Biochemist: The target is FlgB, a rod protein of the flagellar basal body, here from a deltaproteobacterium. The site is awkward: helices expose greasy residues such as Leu10, Ala13, Val96 and Phe103, ringed by acids (Glu44, Glu92, Glu102) and arginines (Arg54, Arg106). A binder has to cover the grease while answering charges of both signs. The target sequence is: MKTDFTVSVLAKAMNLRLQKHSAIASNLANADTPGFRPRSVSFEESLQQAVERRDTRQLGGLQARIEITDDGVPRLDGNSVSVDKQMAEMTENSTVYSATAEFLRRKLGMIKRVIE
The binder is a nanobody, numbered sequentially along its chain rather than by an antibody scheme. The starting design is: EVQLVESGGGLVQPGGSLRLSCAASGFTISNYGMAWFRQAPGKEREGVSGIFSLGGRTYYADSVKGRFTISSDNAKNTVYLQMNSLRPEDTAVYYCARGPLSLSLFSRPELYDYWGKGTLVTVSS

In silico complex, binder last:
Amino acid sequence: MKTDFTVSVLAKAMNLRLQKHSAIASNLANADTPGFRPRSVSFEESLQQAVERRDTRQLGGLQARIEITDDGVPRLDGNSVSVDKQMAEMTENSTVYSATAEFLRRKLGMIKRVIE
Amino acid sequence: EVQLVESGGGLVQPGGSLRLSCAASGFTISNYGMAWFRQAPGKEREGVSGIFSLGGRTYYADSVKGRFTISSDNAKNTVYLQMNSLRPEDTAVYYCARGPLSLSLFSRPELYDYWGKGTLVTVSS
Repeated sequence: MKTDFTVSVLAKAMNLRLQKHSAIASNLANADTPGFRPRSVSFEESLQQAVERRDTRQLGGLQARIEITDDGVPRLDGNSVSVDKQMAEMTENSTVYSATAEFLRRKLGMIKRVIE
Repeated sequence: EVQLVESGGGLVQPGGSLRLSCAASGFTISNYGMAWFRQAPGKEREGVSGIFSLGGRTYYADSVKGRFTISSDNAKNTVYLQMNSLRPEDTAVYYCARGPLSLSLFSRPELYDYWGKGTLVTVSS
């Protein structure tokens, strides 16, 4: 069965959000690790461009960029993780993931009715 | 039942202002991307503005940036579009739509699952 463009977009968005969640969870798990610097995951501009252009090849090949990005001034042990910032990002990312998953489930239900 | 009811359209002179409202029922607007689209006679429906998360990440089409402001009132479950400095080319039926809660996904009408019936805005002397 060919995958609808909308379904492909939503599925890619969820996959990217899972990757972001994993990075945030790792940052939080290392909030007390000396010298640790948090990782950030970025994909939103590339995803937006692929969606606007309906570019299925760009969408299919899209990968998140993972960068080391300090949350602020490092502590004496060299750790620059901000728990407050990482928790806020986790909450936002989880909310968007859940909303996207709900939307995908509704879209798939609509496709099932058409085929039946 | 999910419903979106637009209001606030009408006839206005160039340079004038209107505020559109979109009252939502059957869902909580903060869990979705909410957007305004418009369609002028003989043209394709185009995205105007969207609001896509708590704290108000927003999008504006280049043609309306600086003139239109989208906002929401989560307590009233309502989205607003403040339209200032209106021009004749803003004349269209304006639709409120519900879509995924993601700024990256705002621009394609096929990504929106529920639509209001629309409210007509006419900008004419």

Structural biologist: Everything we discuss, structures and outcomes alike, is computed rather than measured: a model's own scoring of the interface it predicts. At the start, the binder's Arg57 pairs with the target's Glu92, and its Glu110 with the target's Arg54. Most other contacts come from the long CDR3 loop.

Biochemist: The first design puts arginine in place of Asn31, in CDR1, and isoleucine in place of Ser102, in CDR3. Asn31 has no lasting contact, and Ser102 only grazes the target's Arg17. What happens?

Structural biologist: The modelled interface improves greatly, so both substitutions enter the current lead. Arg31 forms a salt bridge with the target's Glu102, hydrogen-bonds to Ser98 and lies against Ala99. Ile102 covers the target's Ala13. Charge meets charge and grease meets grease, which probably helps, but the pair can't be separated.

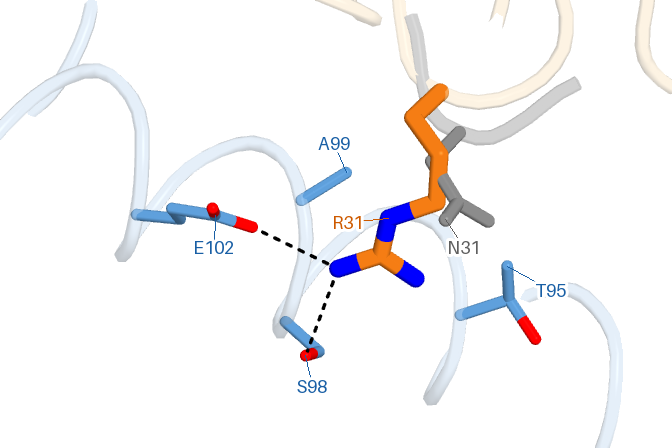
Arginine in place of Asn31, with the old side chain gray, the new one orange, and the target's Thr95, Ser98, Ala99 and Glu102 blue. In every panel, a dashed line is a polar contact in that particular model; a bond that most other predictions lack is treated as absent in the text.

Biochemist: Next come three CDR3 substitutions: serine in place of Gly99, lysine in place of Leu103, and tryptophan in place of Ser104. Gly99 lightly meets the target's Phe103, Leu103 lies against Glu44, and Ser104 brushes Gln48.

Structural biologist: The modelled interface deteriorates, and the lead stands. Trp104 does hydrogen-bond to the target's Gln48, but Lys103 makes only glancing contact with Glu44, Glu45 and Gln48, and Ser99 makes none that lasts. The pose shifts and Arg31 loses its contacts with Ser98, Ala99 and Glu102. Nothing here shows which substitution is to blame.

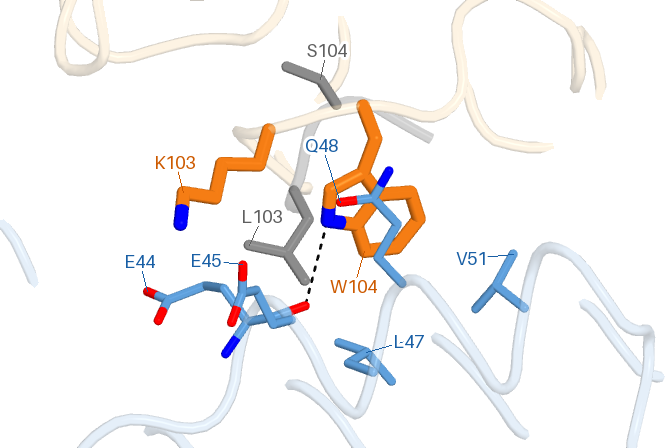
Tryptophan in place of Ser104 and lysine in place of Leu103, near the target's Glu44, Glu45, Leu47, Gln48 and Val51.

Biochemist: What about valine in place of Leu101? That CDR3 leucine rests on the target's Val96 and Ala99.

Structural biologist: On its own, this substitution makes the modelled interface deteriorate sharply, so Leu101 stays. Val101 keeps Val96 but gives up Ala99, and Arg31 swaps its earlier contacts for Thr95. The smaller side chain covers less grease, which may be part of the cost in this setting.

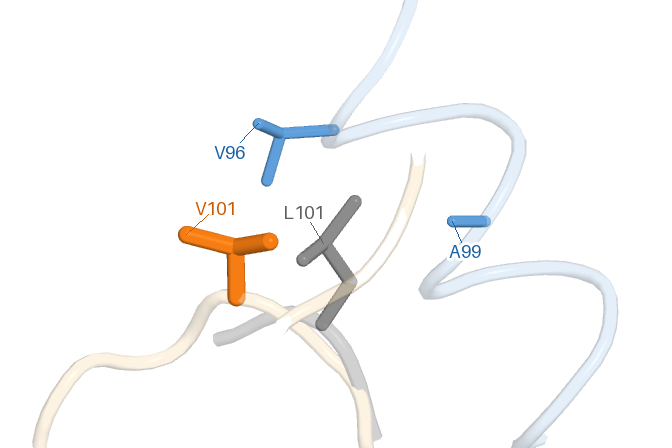
Valine in place of Leu101, beside the target's Val96 and Ala99.

Biochemist: Then glycine in place of Leu103, which removes the side chain lying against the target's Glu44.

Structural biologist: The modelled interface holds level, and the lead is unchanged. Gly103 just grazes Glu44. The pose shifts: Arg31 again loses its salt bridge, while Tyr32 now hydrogen-bonds to Glu102 and covers Ala99. A greasy side chain beside an acid probably contributes little. Losing Arg31's salt bridge isn't necessarily costly either.

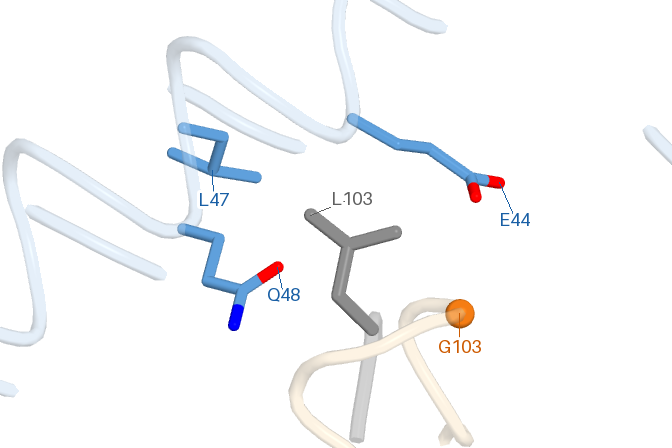
Glycine in place of Leu103, near the target's Glu44, Leu47 and Gln48.

Biochemist: Two more in CDR3: aspartate in place of Gly99 and proline in place of Ser107. Gly99 lightly meets the target's Phe103; Ser107 does the same with Glu52.

Structural biologist: Together they leave the modelled interface worse, and neither is kept. Neither new residue holds a lasting contact. The pose moves, with Tyr32 now on the target's Thr95 and Ala99, and Leu101 on Leu10. These contacts don't explain the decline.

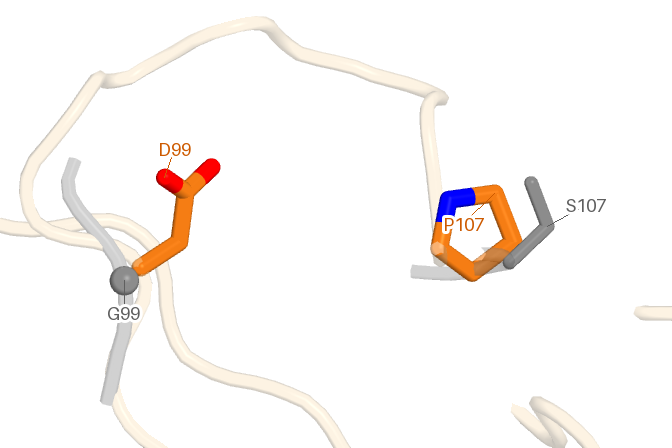
Aspartate in place of Gly99 and proline in place of Ser107, with the old binder laid onto the new pose and no target residue close enough to draw.

Biochemist: Ser107 alone, then, with alanine in its place. All that's directly at stake is the light touch on the target's Glu52.

Structural biologist: Yet the modelled interface deteriorates badly, and serine stays. Ala107 has no lasting contact. Elsewhere, Arg31 loses Ser98 and Ala99, and Tyr32 comes away from Phe103. The contacts don't account for so large a drop from so small a change.

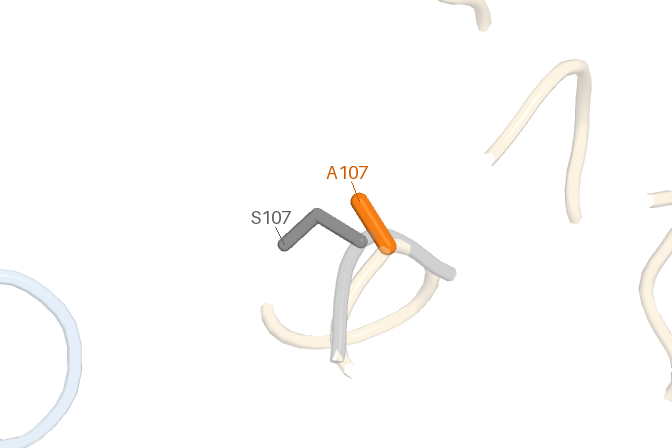
Alanine in place of Ser107, with the old binder laid onto the new pose and no target residue close enough to draw.

Biochemist: The next design combines tyrosine in place of Ile102, arginine in place of Ser107 and glycine in place of Glu110. Ile102 covers the target's Ala13, Ser107 grazes Glu52, and Glu110 pairs with Arg54 while its backbone hydrogen-bonds to Thr6.

Structural biologist: The modelled interface deteriorates so far that the model can't place the binder reliably, and the lead stands. With no dependable contacts to read, blame can't be shared out. Losing the negative charge opposite Arg54 is one plausible contributor.

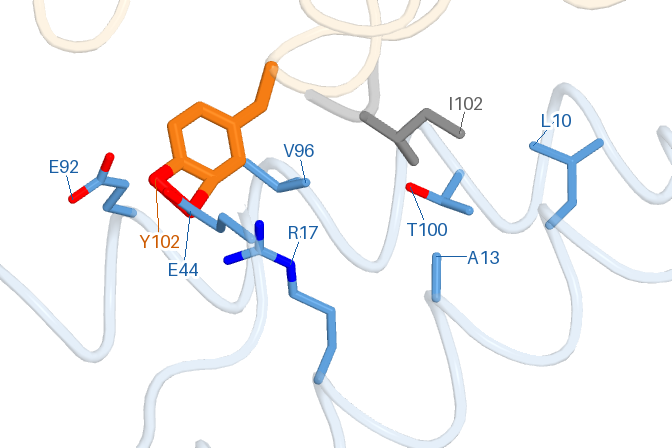
Tyrosine in place of Ile102, near target residues including Leu10, Ala13, Arg17, Val96 and Thr100.

Biochemist: In CDR2, methionine in place of Tyr59, which lies against the target's Gln48?

Structural biologist: There is no real change in the modelled interface, and tyrosine is retained. Met59 covers the same Gln48, so the aromatic ring seems unnecessary here.

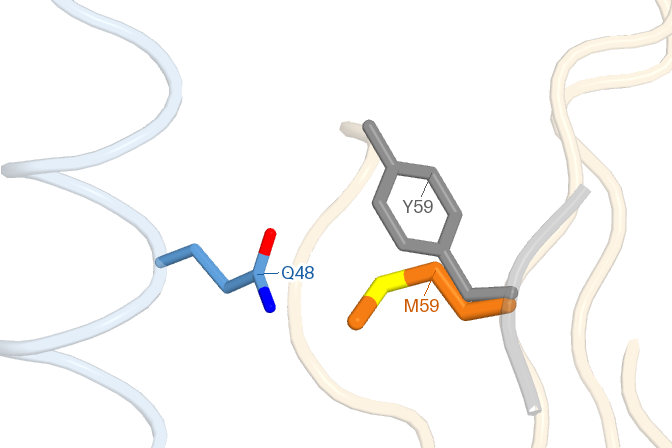
Methionine in place of Tyr59, beside the target's Gln48.

Biochemist: Now asparagine in place of Arg31, leucine in place of Ile102 and lysine in place of Arg108. Arg31 holds the target's Ser98, Ala99 and Glu102; Ile102 covers Ala13; Arg108 lies on Val51 and Glu52, uncomfortably near Arg54.

Structural biologist: The modelled interface is far worse, and none is adopted. Leu102 still covers Ala13, and Lys108 even gains a salt bridge with Glu52. Asn31, however, only skims Ala99. Losing arginine's charge opposite Glu102 may contribute, though the glycine-103 design lost that pairing without penalty.

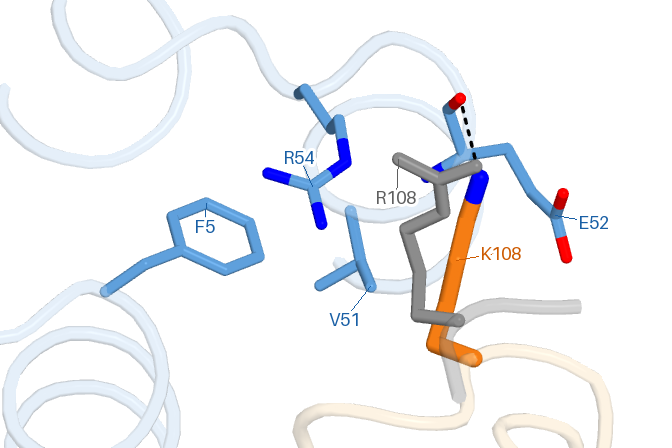
Lysine in place of Arg108, near the target's Phe5, Val51, Glu52 and Arg54.

Biochemist: Methionine in place of Asp113, late in CDR3? The aspartate sits against the target's Phe103.

Structural biologist: It gains contacts, yet the modelled interface deteriorates severely, and aspartate stays. Met113 spreads over the target's Phe103, Arg106, Lys107 and Met110 as the pose shifts. The likely cost is a negative charge removed from beside two positive residues.

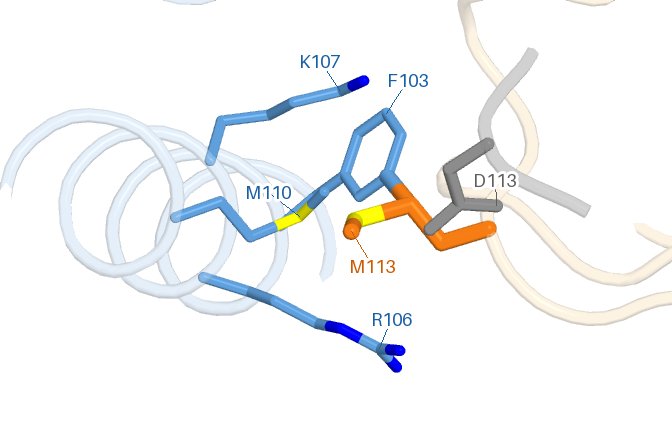
Methionine in place of Asp113, near the target's Phe103, Arg106, Lys107 and Met110.

Biochemist: Another trio: valine in place of Arg31, leucine in place of Tyr32 and phenylalanine in place of Leu101. Arg31 has its contacts around the target's Glu102, Tyr32 covers Phe103 and hydrogen-bonds to Arg106, and Leu101 rests on Val96 and Ala99.

Structural biologist: A large deterioration, with no trustworthy placement of the binder, so the lead is untouched. The CDR1 substitutions strip out a charge and a hydrogen-bonding group near charged target residues, which may hurt, but no single change can be blamed.

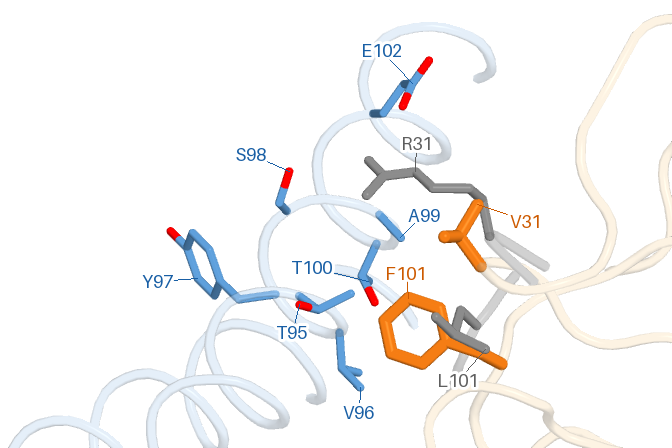
Phenylalanine in place of Leu101 and valine in place of Arg31, laid onto the earlier design's pose near the target's Thr95, Val96, Ala99 and Glu102.

Biochemist: And serine in place of Arg31, valine in place of Arg57 and asparagine in place of Leu103? In the current lead, Arg57 has no lasting contact, while Leu103 lies against the target's Glu44.

Structural biologist: Again the modelled interface collapses and the pose is unreliable; nothing is carried forward. Two positive charges disappear from a binder facing several glutamates, a plausible but unproven cause.

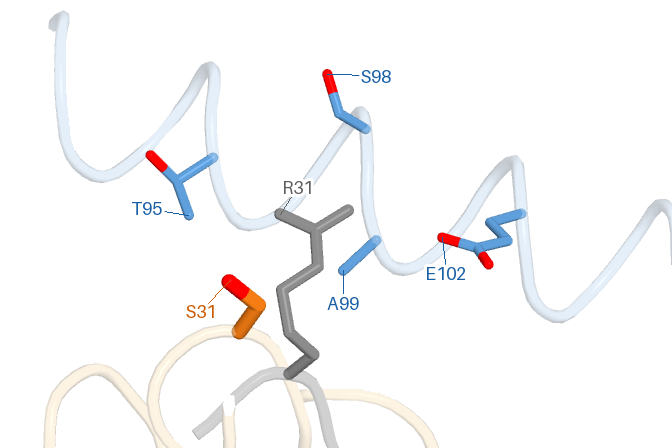
Serine in place of Arg31, near the target's Thr95, Ser98, Ala99 and Glu102.

Biochemist: Next, histidine in place of Tyr32, leucine in place of Arg57 and isoleucine in place of Leu111. Tyr32 contacts the target's Phe103 and Arg106; Leu111 rests on Thr6.

Structural biologist: This too is much worse in the model, without a dependable pose, and the lead remains. Arg57's positive charge is lost once more, which may matter, but the three effects can't be untangled.

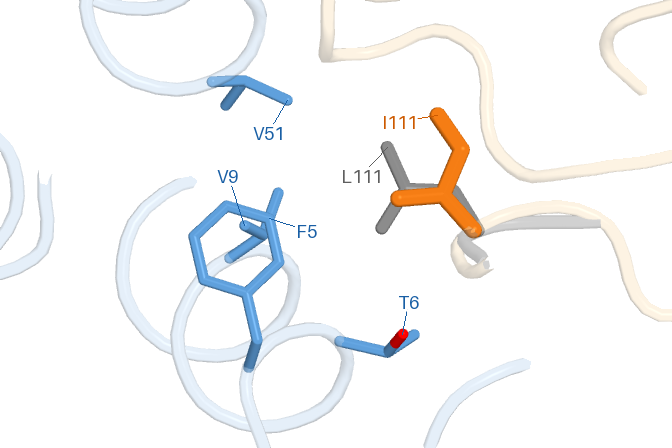
Isoleucine in place of Leu111, laid onto the earlier design's pose near the target's Phe5, Thr6, Val9 and Val51.

Biochemist: A single substitution now: asparagine in place of Leu105, whose side chain lies on the target's Gln48 and Val51.

Structural biologist: Here the modelled interface improves, and Asn105 joins the current lead. It touches Gln48 and Glu52 only lightly. A polar side chain probably suits those polar neighbors better than leucine does, even with less contact.

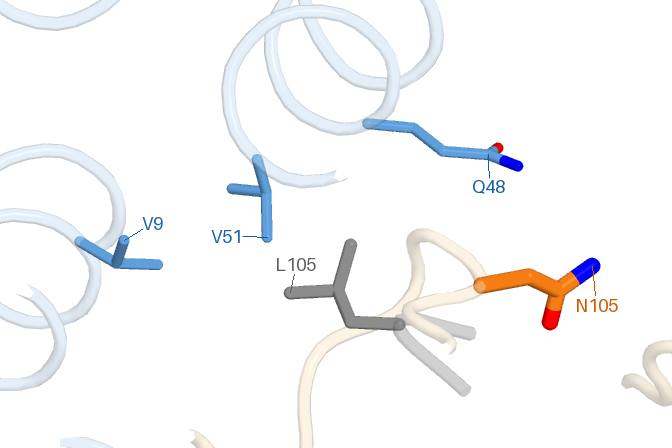
Asparagine in place of Leu105, near the target's Val9, Gln48 and Val51.

Biochemist: With that background, tryptophan in place of Ile102, which now rests on the target's Leu10?

Structural biologist: The modelled interface deteriorates greatly, and isoleucine stays. Trp102 reaches Val9, Ala13, Leu47, Val96 and Thr100, and Asp113 gains a salt bridge with Arg106. Still, Arg31 and Tyr32 lose contacts. The ring system is probably too bulky for this spot, so more contact isn't automatically better.

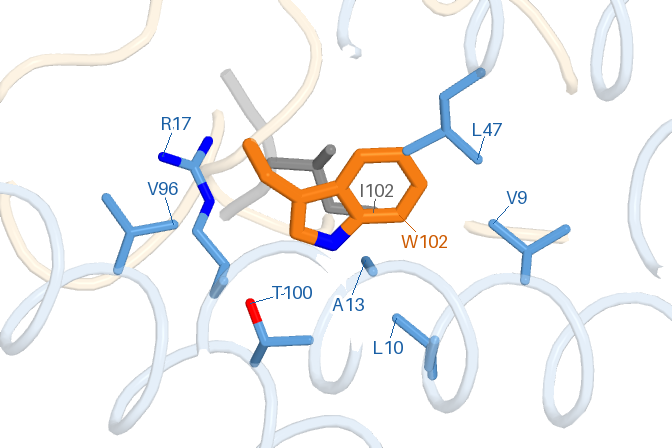
Tryptophan in place of Ile102, near target residues including Val9, Leu10, Ala13, Leu47 and Val96.

Biochemist: Does glycine in place of Leu103 behave differently now that Asn105 is present? Leu103 still lies against the target's Glu44.

Structural biologist: No, the modelled interface is essentially unchanged, and the lead keeps leucine. Gly103 skims Glu44 and Leu47, while Tyr32 again takes up Ala99 and Glu102. This supports the view that the leucine side chain adds little.

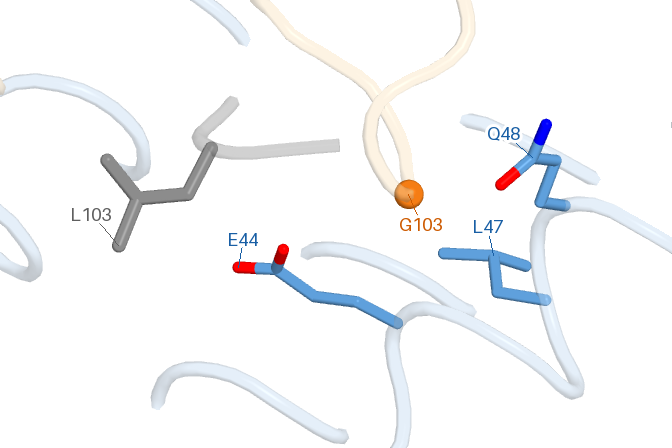
Glycine in place of Leu103, with the old binder laid onto the new pose near the target's Glu44, Leu47 and Gln48.

Biochemist: Now valine in place of Leu101, glycine in place of Leu103 and glutamate in place of Asp113, all at once. Leu101 rests on the target's Ala99, with a backbone hydrogen bond to Thr100; Leu103 lies on Glu44 and Asp113 on Phe103.

Structural biologist: The modelled interface improves, and all three become part of the lead. Val101 covers Val96, and Gly103 brushes Glu44 and Gln48. Glu113 pairs with Arg106, opposite charges that should suit each other, despite sitting near Glu102. Valine was harmful alone and glycine neutral, but glutamate was never isolated, so the gain belongs to the set.

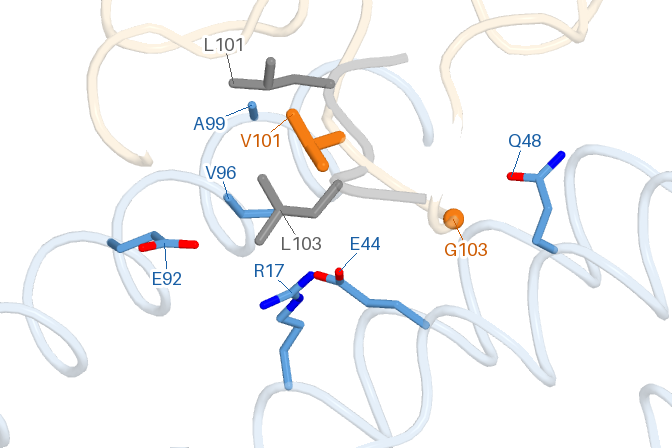
Valine in place of Leu101 and glycine in place of Leu103, near target residues including Glu44, Gln48, Val96 and Ala99.

Biochemist: And threonine in place of Arg57, glycine in place of Pro100 and alanine in place of Leu111? Arg57 now pairs with the target's Glu44 and Glu92, Pro100 covers Ala99, Thr100 and Phe103, and Leu111 lightly meets Thr6, Val9, Val51 and Phe103.

Structural biologist: The modelled interface falls apart, with no reliable pose, and all three are rejected. The design gives up both a charge pairing and greasy surface, either of which could contribute.

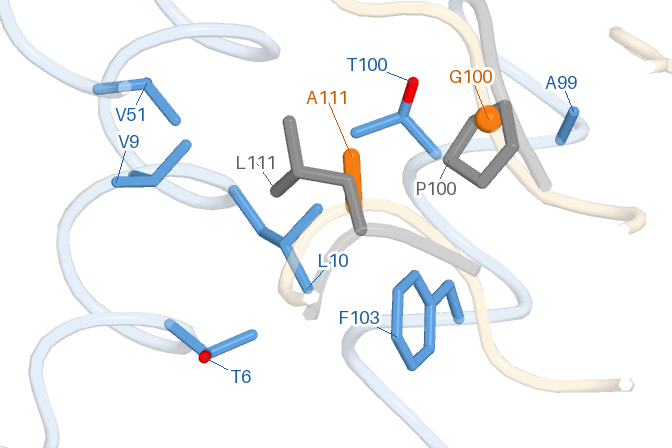
Glycine in place of Pro100 and alanine in place of Leu111, near target residues including Thr6, Val9, Val51, Ala99 and Phe103.

Biochemist: Which design stands as the overall best?

Structural biologist: The one carrying Arg31, Ile102, Asn105, Val101, Gly103 and Glu113. Its modelled interface is far better than the starting design's, and its pose is predicted confidently. The sequence is: EVQLVESGGGLVQPGGSLRLSCAASGFTISRYGMAWFRQAPGKEREGVSGIFSLGGRTYYADSVKGRFTISSDNAKNTVYLQMNSLRPEDTAVYYCARGPVIGSNFSRPELYEYWGKGTLVTVSS

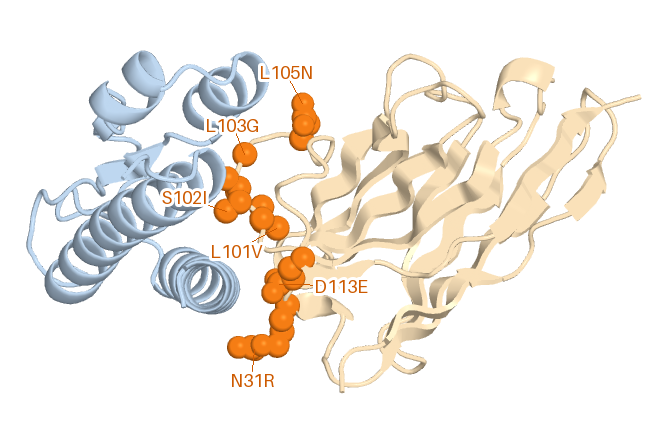
The whole final complex, with the target pale blue, the binder pale orange, and the side chains that differ from the start shown as orange spheres.

Biochemist: So what does this target want from a binder?

Structural biologist: The predictions favor a greasy center with charges placed around it. At 102, a mid-sized aliphatic such as isoleucine fits among the target's Leu10, Ala13 and Leu47; tryptophan alone is harmful. Pro100 and residue 101 cover the neighboring helix, but valine at 101 depends on its surroundings.

Around that center, keep Arg57 for the target's Glu44 and Glu92, Glu110 for Arg54, and an acid at 113 near Arg106. The evidence at 57 and 110 comes only from combined substitutions; at 113, methionine fails alone. Arg31 and Tyr32 also look worth keeping, though their replacements were never tested singly.

Polar asparagine is favored over leucine at 105. Position 103 needs no side chain, and 59 tolerates methionine. Leave Ser107 alone, even though its contacts don't say why. Above all, avoid trading a well-placed charge for grease, or judging a substitution by how much surface it touches.